# Editing a nanobody against a bacterial VOC domain-containing protein

Target, a bacterial VOC domain-containing protein: MNDEIKIKMYSFTLDCKDPHALAKFYAALLNWEAKVINEDWAYVLAPGKKQGQYPCLLFQRNPEFVPPVWPEEPGAQQQMAHLDFAVNDLEKAVQHAIQCGAKVSEKQFSDEWTVMFDPAGHPFCLCEMKSLIESDSFALL

Starting nanobody (both chains are numbered sequentially): QVQLQESGGGLVQAGGSLRLSCAVSGINFDVAYLYWYRQAPGKQRELVAIIDEDGETEYADSAKGRFTISRDNTKNTVYLQMDNLKPEDTAVYYCNARVVLFEYWGQGTQVTVSS

Folding the sequences together gives this model.
Amino acid sequence: MNDEIKIKMYSFTLDCKDPHALAKFYAALLNWEAKVINEDWAYVLAPGKKQGQYPCLLFQRNPEFVPPVWPEEPGAQQQMAHLDFAVNDLEKAVQHAIQCGAKVSEKQFSDEWTVMFDPAGHPFCLCEMKSLIESDSFALL
Amino acid sequence: QVQLQESGGGLVQAGGSLRLSCAVSGINFDVAYLYWYRQAPGKQRELVAIIDEDGETEYADSAKGRFTISRDNTKNTVYLQMDNLKPEDTAVYYCNARVVLFEYWGQGTQVTVSS
């Protein structure tokens, strides 16, 4: 019991040239709160949550950041990870993301999700999952 | 470039009071969680008090009722008001700030309570 190992996801970090601007984008996208730590760091936190109660997105300044090329091309900078966001209405969510400053990828492979780029060039997906988003469960249906 | 500078320590008679201050620079103070720890000679460092970004506080049992942590976001400073001091409170007192995964320590200020 007392020697039980416990692991908790605390945050997911994205590199970018302007962490303050990127934090504002994700705050607008998610209706979360953007916070500044210093010149090199910012984060977004779900409303009503304290640090550590719910995973946050953390943004690290990297002046040499090079956006990934997606879909993947030989010799180009690959994405290493991406975020997936569940939405209740894909078409409305895509329009919302565009208004926040995202771009839609010209290449798409499904009618059930849309690949977007954030303002720093990170690919991310909006995934229509109405029954999951209306539940507190993380279980897939 | 983050700096935490404690002040206000010193020698005080038992039953007396001291106010410790910790000035913080290089980080957004408004979002920081602020802590006071102490370490007596030969003992482990122990938590004394916490104040979160919303001003909510928690205290170790040894500090309850005698110590008050507070923050002034206009001066980027956290305080520890220590009343009814006892010889057992003799220790180096450390300021600590945490924002998300980042943690910063001051160098400490000595508090000595004579009987």

All structures and binding changes here are computed, not measured, and reflect how a predictive model rates each variant's interface.

## Step 1: Y33S+V99H+F102L

Q: Is the Y33S+V99H+F102L variant predicted to bind worse than the starting design, our first reference?

A: Yes, far worse. In the reference, Y33 in CDR1 lies against target Q51 and hydrogen-bonds to its backbone. In CDR3, V99 rests on target I37, and F102 on target I37 and W41. The variant cannot be placed reliably, and no single edit can be blamed. The reference stands.

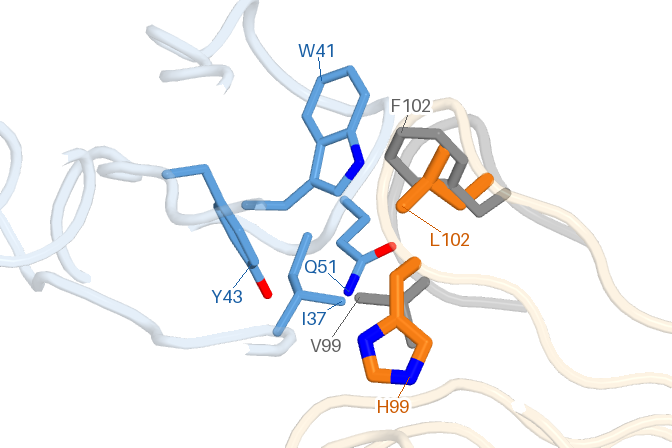
F102L and V99H near target I37, W41, Y43 and Q51, with old side chains gray, new ones orange and target residues blue. Dashes in these pictures mark polar contacts in a single prediction; only those that persist from model to model count as bonds in the text.

## Step 2: N28F

Q: Is the N28F variant expected to hold the target more tightly?

A: Seemingly not; its grip loosens. N28 in CDR1 hydrogen-bonds to the backbone of target V36, packs against target I37 and pairs with it backbone to backbone. Phenylalanine keeps only that pairing, apparently giving up the side-chain contacts for nothing in return. N28 stays.

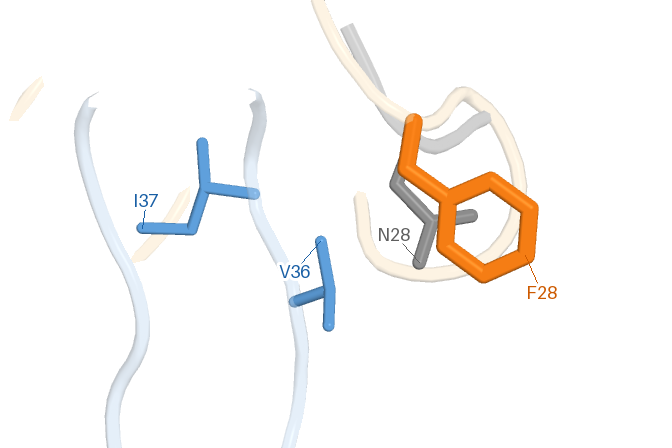
N28F beside target V36 and I37.

## Step 3: L101S

Q: Is predicted binding diminished in the L101S variant?

A: Yes, diminished. L101 in CDR3 leans on the ring of target Y10, and with serine there the model finds no dependable arrangement. A small polar side chain probably cannot replace that hydrophobic contact. The edit is dropped.

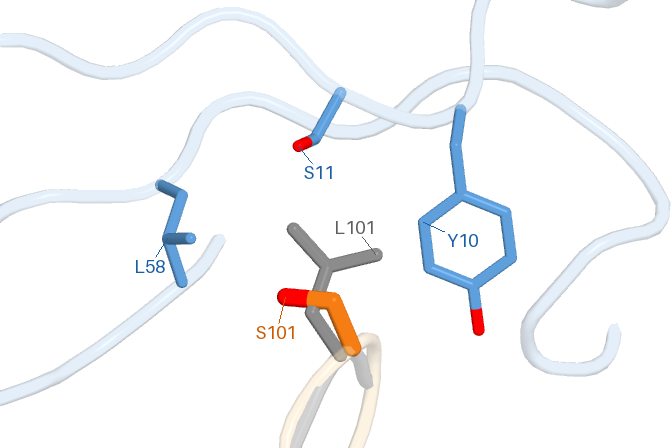
L101S near target Y10, S11 and L58.

## Step 4: I27L+D52E+F102L

Q: In predicted binding, is I27L+D52E+F102L an improvement or a regression?

A: An improvement. In CDR1, L27 grazes target N38 as well as I37. In CDR2, the longer E52 keeps the salt bridge to target K50, while L102 covers target I37 and W41 as phenylalanine did.

Nearby, the binder's G26 gains a backbone hydrogen bond to target N38, V99 reaches target Y43, and V100 reaches target C56 but loses its backbone bond to target Y10. The loops may be settling more snugly, though the credit cannot be divided. All three edits enter the reference.

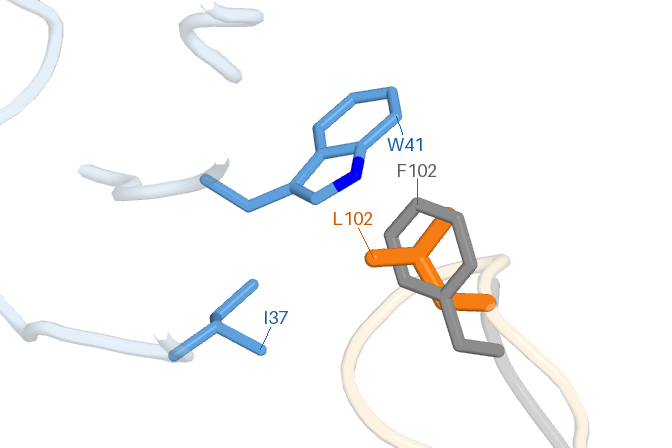
F102L against target I37 and W41.

## Step 5: L27K

Q: Is the L27K variant predicted to bind worse?

A: Yes, far worse. L27 only skims target I37 and N38, and the lysine variant has no trustworthy placement. Such light contacts do not explain the size of the loss; perhaps a hydrophobic residue here helps shape CDR1. L27 stays.

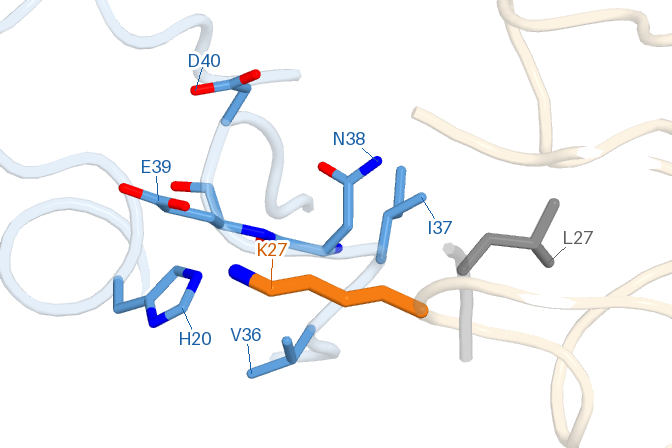
L27K, overlaid on the earlier design's pose, near target V36, I37, N38, E39 and D40.

## Step 6: V99L

Q: Is the V99L variant expected to grip more tightly?

A: Seemingly not; its grip loosens sharply. V99 sits against target I37 and Y43, and with leucine the model cannot settle on a binding position. Both residues are hydrophobic, so the likely trouble is leucine's greater length or different branching. The reference is unchanged.

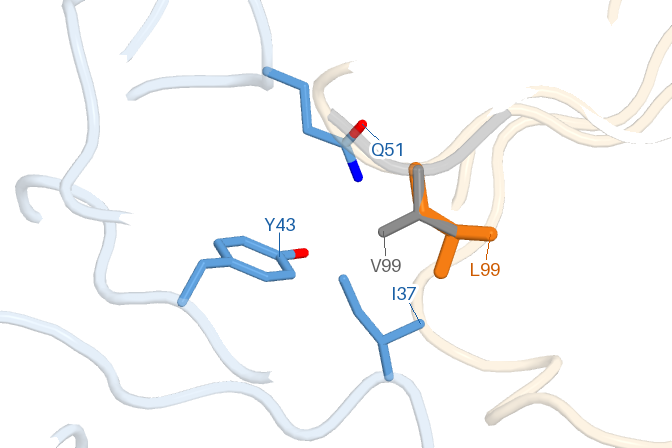
V99L near target I37, Y43 and Q51.

## Step 7: Y33F

Q: Is modelled binding diminished in the Y33F variant?

A: No, it is about the same. In this reference Y33 simply packs against target Q51, and phenylalanine does likewise, suggesting that the hydroxyl adds little. With no gain, Y33 stays.

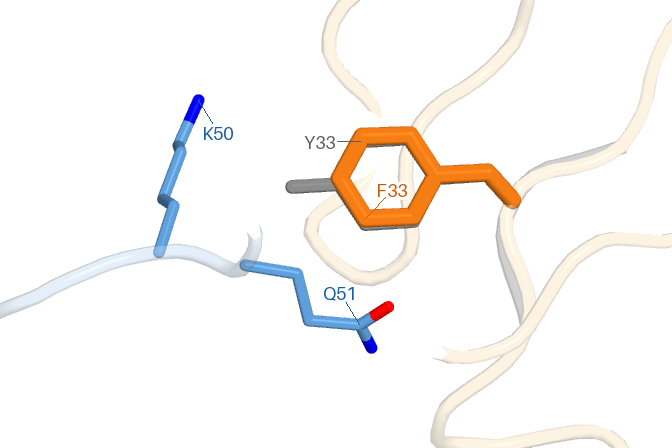
Y33F beside target K50 and Q51.

## Step 8: Y33W

Q: Is Y33W a predicted improvement or a regression?

A: Neither; it performs on par. The larger ring trades packing on target Q51 for glancing contact with target K50 and Q51. The binder's E53 gains a hydrogen bond to target Q51, which may compensate. The edit is not kept.

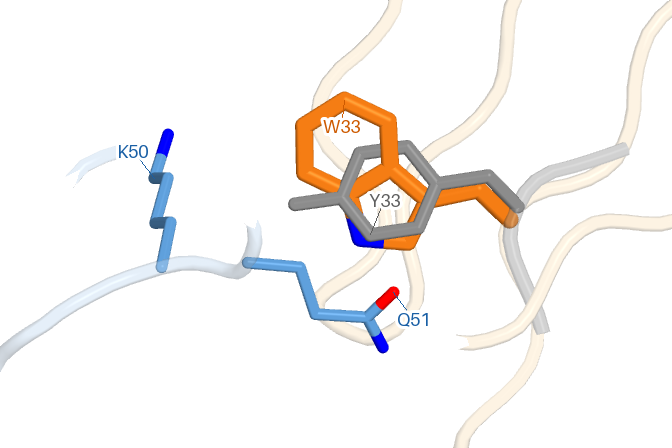
Y33W beside target K50 and Q51.

## Step 9: L101I

Q: Is the L101I variant predicted to bind worse?

A: No, better. Isoleucine keeps leucine's contact with target Y10 and also reaches target L58. The two side chains are the same size, so branching nearer the backbone probably suits this hydrophobic patch better. I101 joins the reference.

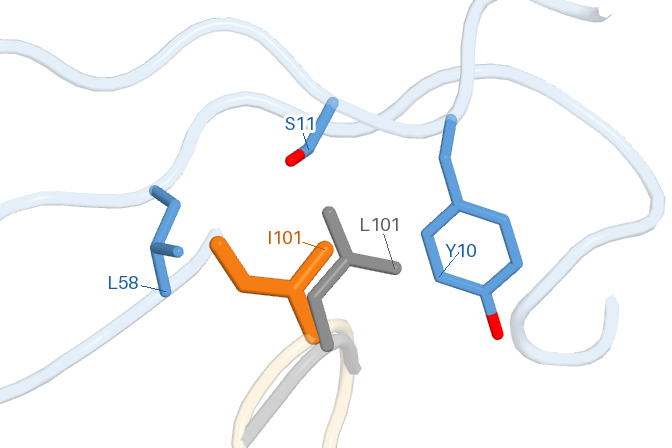
L101I near target Y10, S11 and L58.

## Step 10: G26R

Q: Is the G26R variant expected to hold on more tightly?

A: Seemingly not; its grip stays similar. The backbone hydrogen bond from G26 in CDR1 to target N38 gives way to faint contact with target N38 and E39. Despite its positive charge, arginine forms no salt bridge with that glutamate. G26 stays.

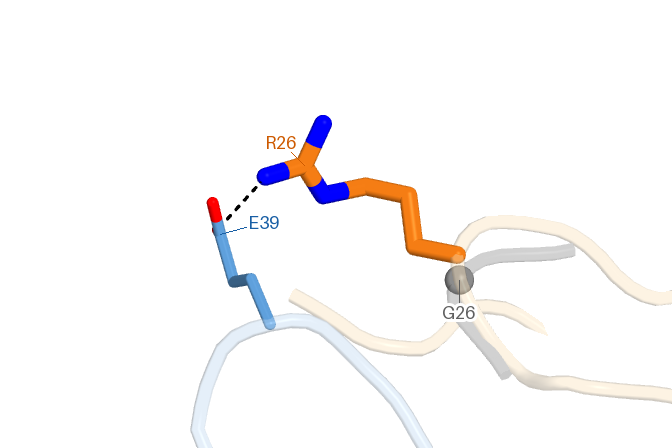
G26R near target E39.

## Step 11: E56V

Q: Is computed binding diminished in the E56V variant?

A: No, it is essentially undiminished. E56 in CDR2 forms a salt bridge with target K50, which valine merely brushes. The binder's E52 and D54 also pair with that lysine, perhaps making this bridge dispensable. The reference keeps E56.

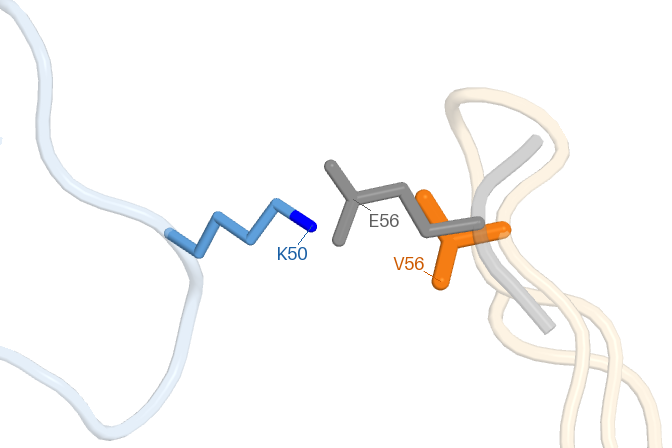
E56V beside target K50.

## Step 12: N28H

Q: In modelled binding, is N28H an improvement or a regression?

A: Neither; it matches the reference. Histidine loses the side-chain hydrogen bond to target V36, but packs against target V36 and I37 and preserves the backbone pairing. That packing, which phenylalanine lacked, may offset the lost bond. N28 stays.

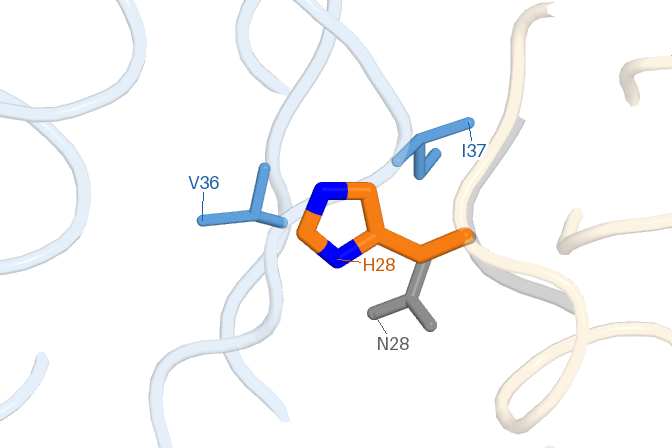
N28H against target V36 and I37.

## Step 13: L27A+E56Y+V100L

Q: Is the L27A+E56Y+V100L variant predicted to bind worse?

A: Yes, worse. A27 still skims target I37 and N38, but neighbouring G26 loses its bond to target N38. Y56 gives up the salt bridge to target K50 and finds no lasting partner.

In CDR3, V100 nestles among target Y10, Y43, C56 and L58, with a backbone hydrogen bond to target Q51. Leucine keeps that bond and adds packing on Q51, but loses L58. Since E56V was tolerated, the missing salt bridge alone seems an unlikely cause. None of the edits is kept.

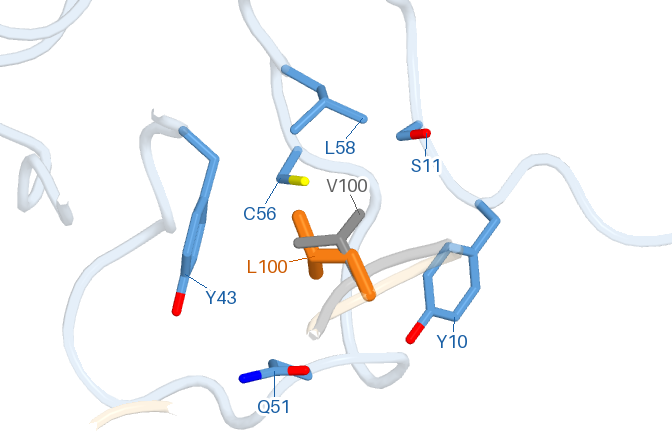
V100L among target Y10, S11, Y43, Q51, C56 and L58.

## Step 14: A32L

Q: Is the A32L variant expected to hold the target more tightly?

A: Seemingly yes. Neither alanine nor leucine at this CDR1 position makes persistent contact with the target, so contacts do not explain the gain. Leucine might steady the loop between the binder's V31 and Y33, both of which engage target Q51. L32 enters the reference.

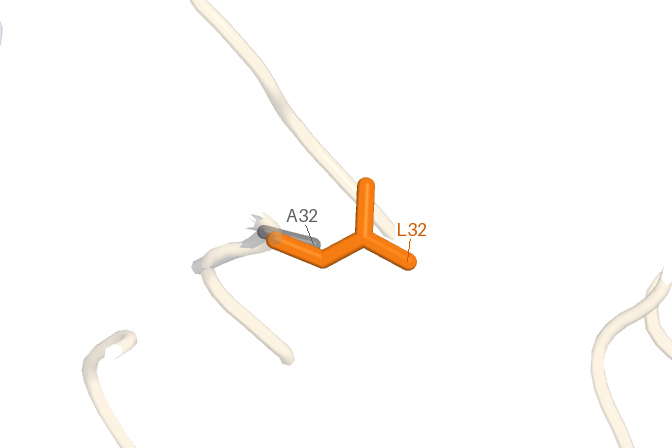
A32L, with no target residue close enough to draw.

## Step 15: Y33N+V100L+I101L

Q: Is predicted binding diminished in the Y33N+V100L+I101L variant?

A: Yes, diminished. The smaller N33 only grazes target Q51, although the binder's E53 gains a hydrogen bond to it. L100 retains valine's contacts and adds packing on target Q51. L101 keeps target Y10 but loses L58. Undoing the gain of step 9 plausibly contributes, though the other edits may too. The reference stands.

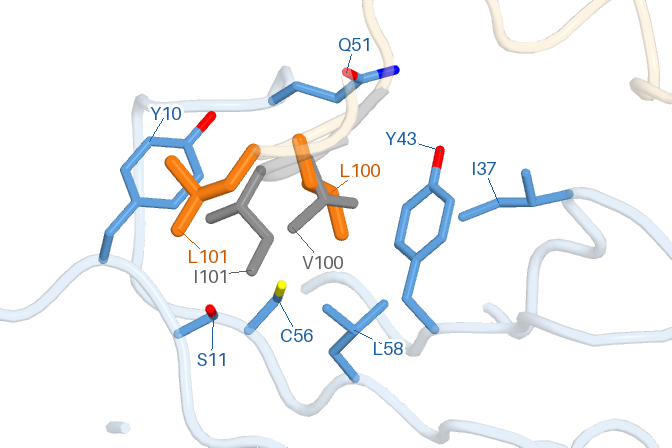
V100L and I101L near target Y10, Y43, Q51, C56 and L58.

## Step 16: N28G+E52D+V100L

Q: Is N28G+E52D+V100L a predicted improvement or a regression?

A: A large regression. G28 keeps the backbone pairing with target I37 but has no side chain to pack there or bond to target V36. D52 retains the salt bridge to target K50, and L100 again adds packing on target Q51. The lost contacts at position 28 are a plausible cause, echoing N28F, but no edit is isolated. All are dropped.

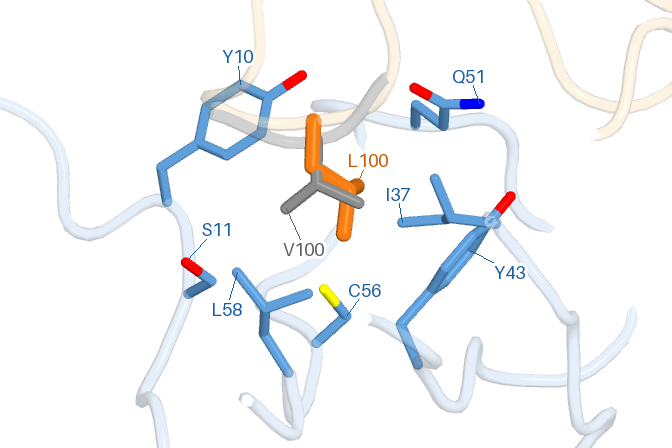
V100L among target Y10, Y43, Q51, C56 and L58.

## Step 17: V99M

Q: Is the V99M variant predicted to bind worse?

A: Yes, far worse. Methionine still touches target I37 but loses Y43, and the binder's V100 regains its backbone bond to target Y10 without rescuing the result. Together with V99L, this suggests a space suited to a short, branched side chain. V99 stays.

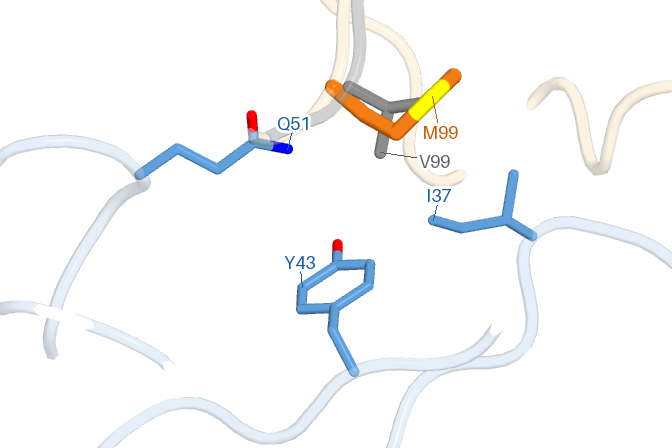
V99M near target I37, Y43 and Q51.

## The resulting design

The best design is the reference from step 14, carrying I27L+A32L+D52E+L101I+F102L. It is predicted to bind far better than the start, with moderate confidence in the modelled interface.

Final sequence: QVQLQESGGGLVQAGGSLRLSCAVSGLNFDVLYLYWYRQAPGKQRELVAIIEEDGETEYADSAKGRFTISRDNTKNTVYLQMDNLKPEDTAVYYCNARVVILEYWGQGTQVTVSS

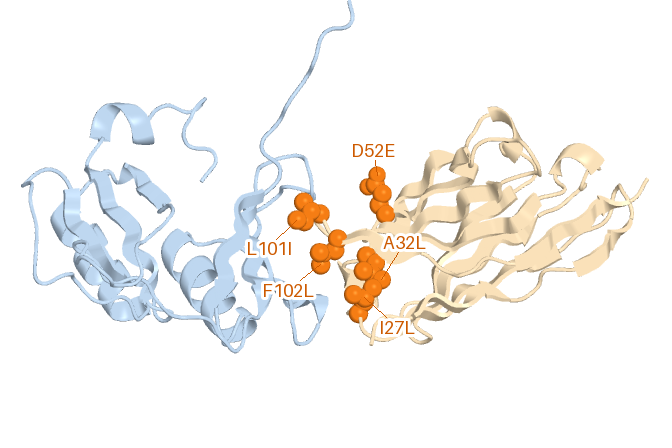
The final complex, with the target pale blue, the binder pale orange and side chains that differ from the start as orange spheres.

## What this target wants from a binder

The predictions favor a closely fitted, aliphatic CDR3: V99 on target I37 and Y43, V100 among target Y10, Y43, C56 and L58, I101 on target Y10 and L58, and L102 on target I37 and W41. They disfavor longer side chains at 99 and serine at 101. Every variant with leucine at 100 also fares worse, though always alongside other edits.

In CDR1, they favor a residue 28 that engages target V36 and I37 with its side chain as well as pairing through its backbone. Asparagine or histidine serves, while phenylalanine does not. V31 rests on target K35 and bonds to Q51 through its backbone, and position 33 accepts any of the aromatic rings tried. Leucine is favored at 32 and over lysine at 27, despite little or no direct contact.

In CDR2, the modelled interface sets acidic side chains at 52, 54 and 56 around target K50, although the charge at 56 appears optional.